User: What surface does this nanobody cover on its target, a RimI-like enzyme (ribosomal protein S18 acetylase family) from Alphaproteobacteria?

Target: MSQNVVGIDGMIELVVEASAPVAGCSNVEISTLYVQPRHQGSGKGVALLQAGLVHARSSGHAGVWLAVNAENHGAVAFYERQAFQKAGETNYEIEDQRYLNSVMRRNL

Starting nanobody: QVQLQESGGGLVQAGGSLRLSCTASGRTLRNGLMGWFRQAPGKEREFVATVFMLLGITDYADSVKGRFTISRDNAKNTVYLQMNSLKPEDTAVYYCAAIPRVGTEFPYRFDYWGQGTQVTVSS

Predicted complex (target, then binder):
């Protein structure tokens, strides 16, 4: 079940009742953090993420999780700066390609 | 690996219309961004329009709002730029660009670029 927070410059999508592929995570997934490309680097990604976390907390959820390509060190670093922690790894396959994903979580 | 093929450029008189196309091959961009940038001689490349392929969310430079429309066809991995009410100032090489996946891969950048197609608007 999807819940979106949409701003003028982007959106964040949360999926409730979404079990993580590793132990120790809540059932709320961040599936998408979209910022219009010309507005990256202006704090919009942090602002949208914070809005999504506030929404999840006010909805009674104890945490969120996400999966991101483990080799995308920039994205991993972004989430680490936002207090996400690695909870495990999983494989993700799209069109005959496999990617190692880092599963990251944050308590609310 | 993504390869981008533009088409549709050409010469048109001021006030006229052109439609650009850009097809991506190599992988599906359903969760990605595709868009258009342009570069006039002696100027820096500038943003024109983008579309988030999954949800159809668009963005436009102020200079083209109301005149240009970006659209997508996910089944063909293709975006279109309908350019109406063209002005001589729109003369530029137009580049297709792509970000293969938005998802949680923030921050992101346009890593894939086409070779460009010339649009020339005569007065």
């Amino acid at each position: 079940m999807s819940q979106n927070v949409v701003g003028i410059d982007g959106m964040i999508e949360l999926v409730v009742e979404a079990s993580a592929p590793v132990a120790g995570c809540s059932n709320v997934e961040i599936s998408t953090l979209y910022v219009q490309p010309r507005h990256q680097g202006s704090g919009k990604g942090v602002a949208l993420l914070q809005a999504g976390l506030v929404h999840a907390r006010s909805s009674g959820h104890a945490g969120v999780w996400l999966a991101v390509n483990a080799e995308n060190h920039g994205a991993v670093a972004f989430y680490e700066r936002q207090a996400f922690q690695k909870a495990g790894e999983t494989n993700y396959e799209i069109e005959d390609q496999r990617y190692l994903n880092s599963v990251m979580r944050r308590n609310l | 690996q993504v390869q981008l093929q533009e088409s549709g450029g050409g010469l048109v008189q001021a006030g006229g219309s052109l439609r650009l196309s850009c097809t991506a091959s190599g992988r599906t961009l359903r969760n990605g961004l595709m868009g258009w940038f342009r570069q006039a001689p002696g100027k820096e490349r500038e943003f024109v329009a983008t579309v988030f392929m999954l949800l159809g969310i668009t963005d436009y430079a102020d200079s083209v709002k109301g005149r240009f429309t970006i659209s997508r066809d996910n089944a063909k991995n293709t975006v279109y730029l309908q350019m109406n009410s063209l002005k001589p100032e729109d003369t530029a090489v137009y580049y297709c660009a792509a970000i293969p996946r938005v998802g949680t891969e923030f921050p992101y950048r346009f890593d894939y670029w086409g070779q460009g197609t010339q649009v020339t608007v005569s007065s």

Reply: It covers the target's strand from S31 to V35, the following stretch through P37, R38 and Q40, and a patch around A67, N69, N72 and Y79. CDR3 makes most of the contacts. Both chains are numbered sequentially, without an antibody scheme. The structures and binding effects, however believable, are computed rather than measured.

User: With that nanobody as the template, what does T to M at position 104 do?

Reply: Predicted affinity decreases sharply. In CDR3, T104 hydrogen-bonds to the target's A67 backbone and, through its own backbone, to Y79. The variant has no reliable pose, so crowding by the longer side chain is only a guess.

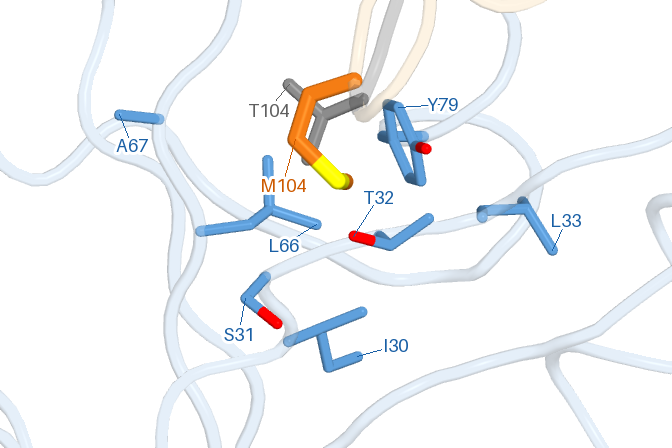
T to M at position 104, near target S31, A67 and Y79, with the old side chain gray, the new orange and target residues blue. In every panel, a dashed line is a polar contact in that particular model; the text goes by what most predictions agree on, which may be fewer bonds.

User: And L to R at position 54?

Reply: It ranks far better. This CDR2 leucine has no lasting contact, whereas arginine forms a salt bridge with target E13 and a hydrogen bond to T32. Its length and positive charge seem well matched to that polar spot. This variant becomes the template.

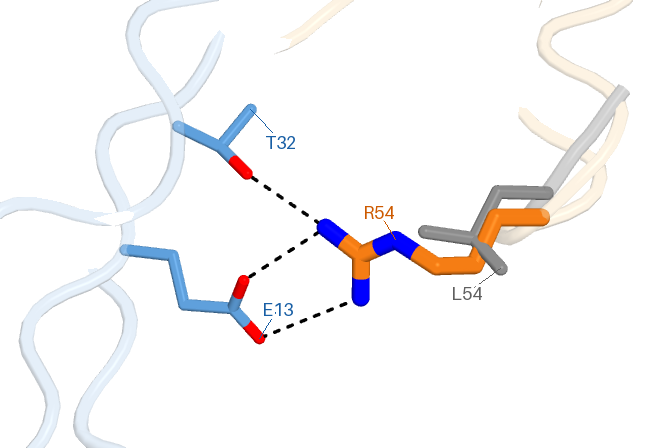
L to R at position 54, with target E13 and T32.

User: What about T to H at position 28?

Reply: The ranking hardly moves, and the template stays. In CDR1, threonine rests against target E95 and makes a backbone hydrogen bond to it, while histidine only grazes it. That contact appears dispensable.

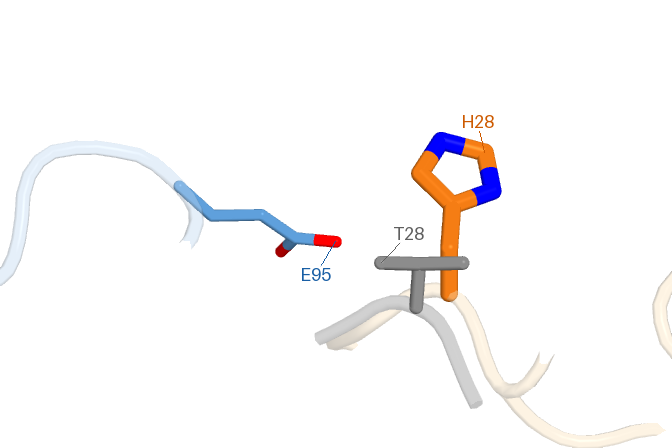
T to H at position 28, with target E95.

User: F to L at position 52, with Y to R at position 108?

Reply: The pair comes out behind in the prediction. In CDR2, L52 keeps contact with target Y34 but loses T32. In CDR3, R108 still bonds to target Q40 but lacks tyrosine's hydrogen bond to the target's L33 backbone. Either loss could be responsible.

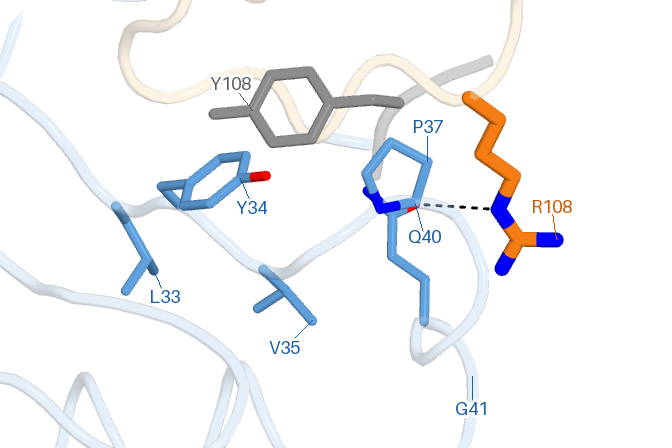
Y to R at position 108, near target L33, Y34 and Q40.

User: How does V to A at position 102 fare?

Reply: It underperforms in silico. This CDR3 valine sits against target Y34, whereas alanine merely brushes target L33. A lone methyl group is probably too small to cover the aromatic ring.

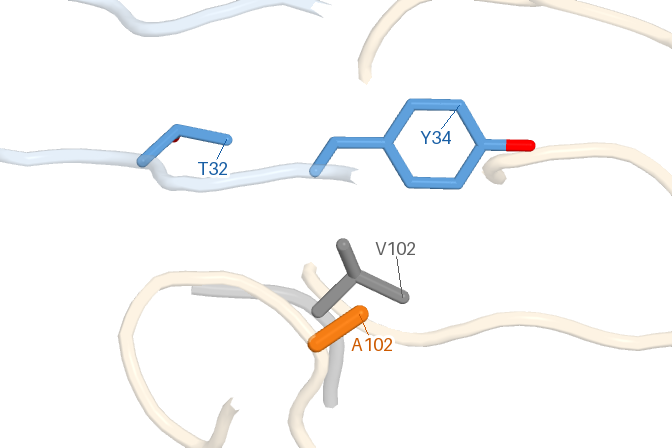
V to A at position 102, with target T32 and Y34.

User: L to V at the nanobody's position 33?

Reply: Predicted affinity increases, making this the new template. The CDR1 valine keeps leucine's contact with target Y34 and gives up P37, which the nanobody's I99 now touches. Its I57 also gains target M11. The shorter side chain may let its neighbours settle closer.

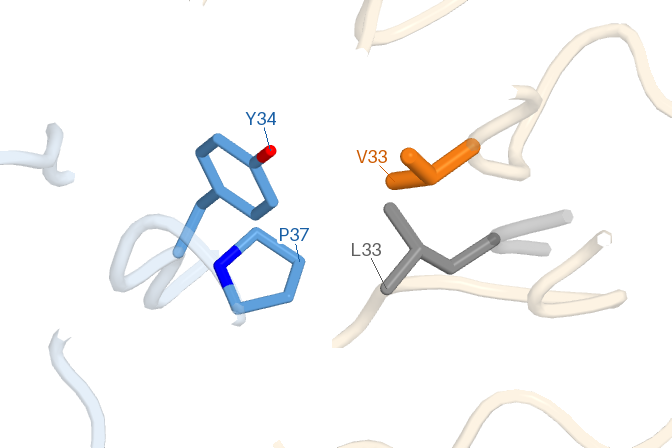
L to V at position 33, with target Y34 and P37.

User: F to W at position 106?

Reply: This variant ranks worse. The CDR3 phenylalanine lies against target V35, Q40 and G45, and tryptophan trades all three for F78. The larger ring system may not fit the same recess.

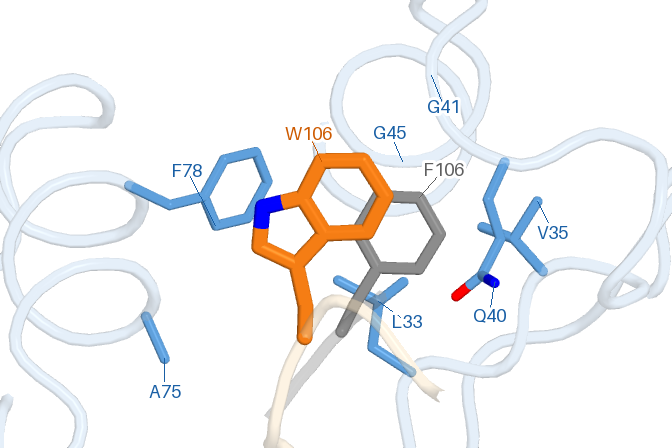
F to W at position 106, near target V35, Q40, G45 and F78.

User: T to F at position 104?

Reply: It comes out far behind in the prediction. Threonine's hydrogen bonds with target A67 and Y79 vanish, and phenylalanine makes only glancing contacts. Neighbouring G103 also loses its backbone bond to target L33, suggesting that the ring pushes the loop out of place.

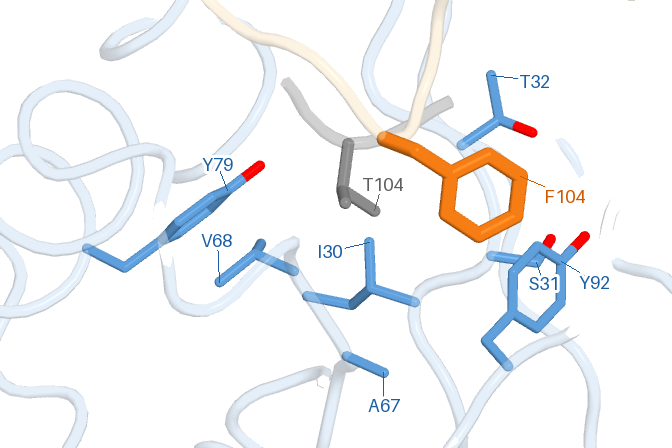
T to F at position 104, near target A67, V68 and Y79.

User: V to Y at position 102?

Reply: Predicted affinity decreases steeply. Tyrosine keeps contact with target Y34 and adds a hydrogen bond to the V35 backbone, but the nanobody's V33 loses Y34 and its I57 shifts from M11 to Y34. Given the alanine result, this site seems to suit a medium-sized residue.

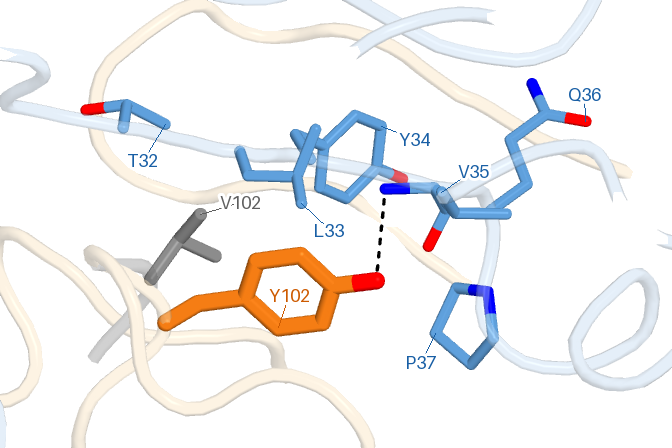
V to Y at position 102, near target Y34 and V35.

User: E to V at position 105, plus F to Y at position 106?

Reply: Together they rank much worse. In CDR3, valine cannot replace glutamate's hydrogen bonds to target N72 and the N69 backbone. Tyrosine keeps phenylalanine's contacts and adds a bond to the target's G41 backbone. Losing glutamate is the likelier cause, though neither edit appears alone.

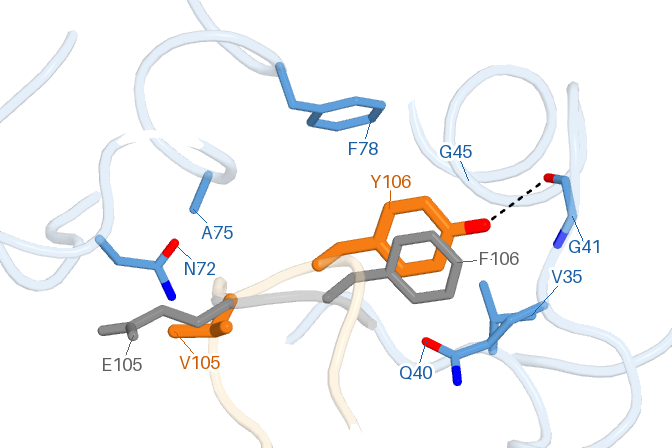
E to V at position 105 and F to Y at position 106, near target V35, G41 and N72.

User: R to E at position 54, with D to P at position 59?

Reply: The variant underperforms badly in silico and has no dependable pose. In the template, these CDR2 residues form salt bridges, R54 with target E13 and D59 with target R38. Glutamate would face a like charge and proline has none to offer, so either edit could hurt.

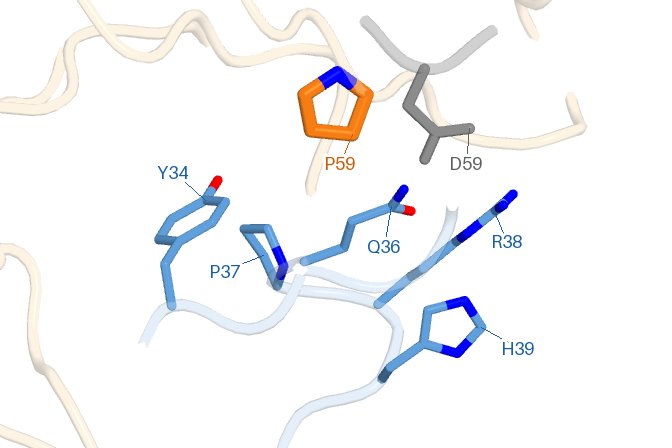
D to P at position 59, near target Q36 and R38.

User: F to T at position 110?

Reply: There is a large decrease in predicted affinity. The CDR3 phenylalanine rests on target P37, a favourable pairing of aromatic ring and proline. Threonine holds no contact and the pose shifts, so the ring may help position the nanobody.

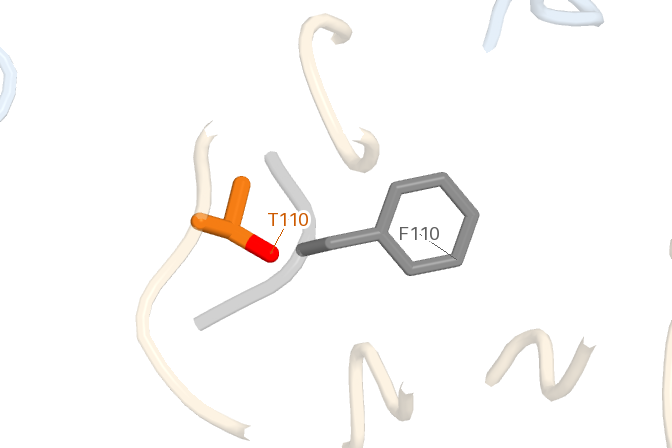
F to T at position 110, with the old binder laid onto the new pose and no target residue close enough to draw.

User: P to Q at position 107, and F to M at position 110?

Reply: These rank far worse. CDR3 position 107 only skims target Q40 with either residue, while M110 keeps little of the contact with P37. In CDR2, F52 and R54 both lose target T32. The missing ring, the loss of proline's stiffness, or both could explain it.

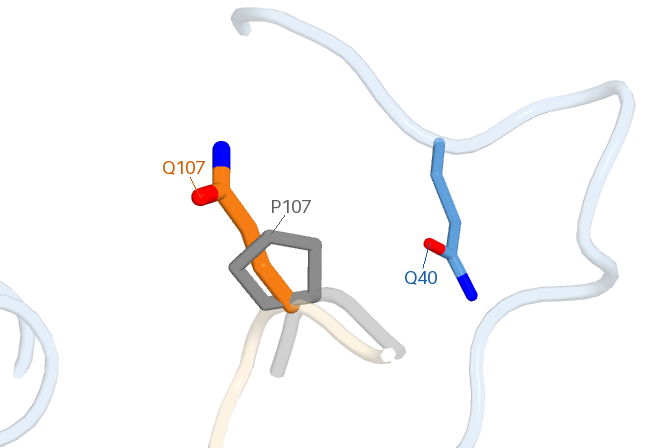
P to Q at position 107, with target Q40.

User: L to F at position 29, with F to L at position 106?

Reply: The pair outperforms the template in silico and replaces it. Position 29, in CDR1, has no stable target contact before or after. L106 keeps target V35 and exchanges Q40 and G45 for L33, while the nanobody's T104 gains I30. Leucine may nest better among these aliphatic residues, but an indirect effect of F29 remains possible.

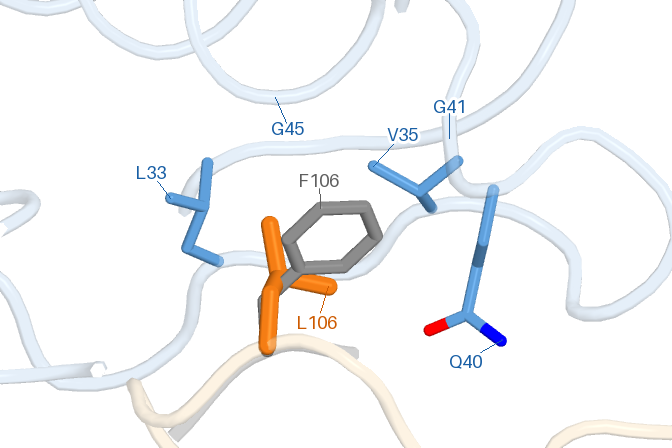
F to L at position 106, near target L33, V35, Q40 and G45.

User: T to P at position 104?

Reply: It comes out behind in the prediction. Proline keeps the backbone bond to target Y79 and touches V68, but loses I30 and the hydrogen bond to A67. With methionine and phenylalanine, this suggests that both small size and a hydroxyl matter here.

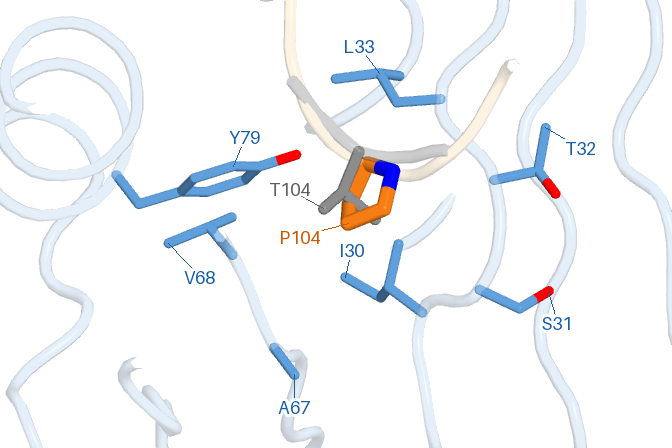
T to P at position 104, near target I30, A67, V68 and Y79.

User: F to Y at position 52, plus L to M at position 106?

Reply: Predicted affinity is about unchanged, so the template stays. Y52 keeps target Y34 but loses T32, and M106 touches target L33 and V35 as leucine does. Both conservative edits seem tolerated, although opposing effects could cancel.

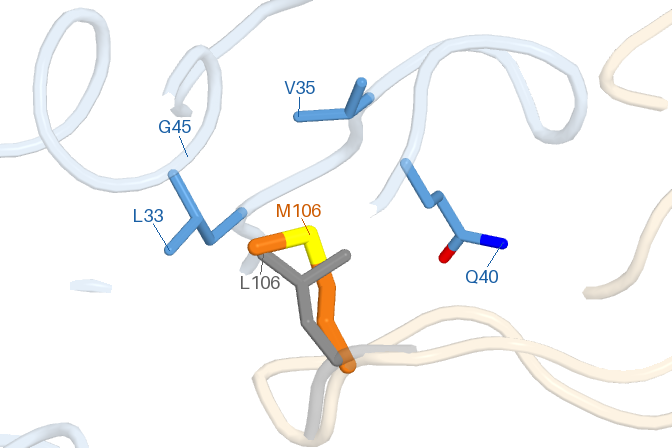
L to M at position 106, near target L33 and V35.

User: G to L at position 103?

Reply: It ranks much worse. The CDR3 backbone bond to target L33 survives, and although neighbouring T104 loses I30, the contacts don't explain so large a drop. The loop may need glycine's flexibility or small size.

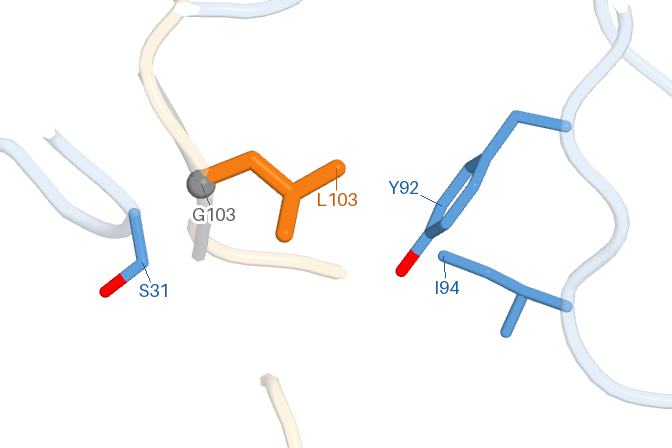
G to L at position 103, near target S31, Y92 and I94.

User: Which design leads overall?

Reply: The one carrying L to F at position 29, L to V at position 33, L to R at position 54 and F to L at position 106. It comes out far ahead of the start in the prediction.

Final nanobody: QVQLQESGGGLVQAGGSLRLSCTASGRTFRNGVMGWFRQAPGKEREFVATVFMRLGITDYADSVKGRFTISRDNAKNTVYLQMNSLKPEDTAVYYCAAIPRVGTELPYRFDYWGQGTQVTVSS

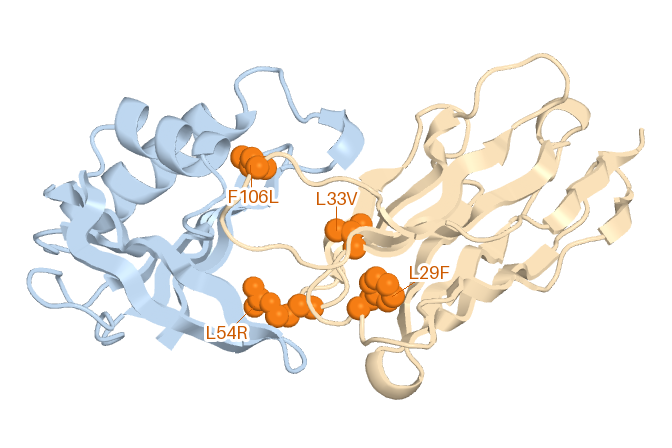
The final complex, with the target pale blue, the binder pale orange and side chains that differ from the start as orange spheres.

User: What does this target want from a binder?

Reply: The predictions favor a closely fitting CDR3: valine at 102 against target Y34, glycine at 103 along the strand, threonine at 104 bonding to A67 and Y79, and an aromatic ring at 110 on P37. Less certainly, they favor glutamate at 105 for target N69 and N72, a medium hydrophobic residue at 106, and tyrosine at 108.

Outside CDR3, they favor valine at 33 beside target Y34 and arginine at 54 facing E13, probably with aspartate at 59 opposite R38. The edits to avoid are those that add bulk at 102 to 104, put tryptophan at 106, shrink 102 or 110, or remove those charge pairings.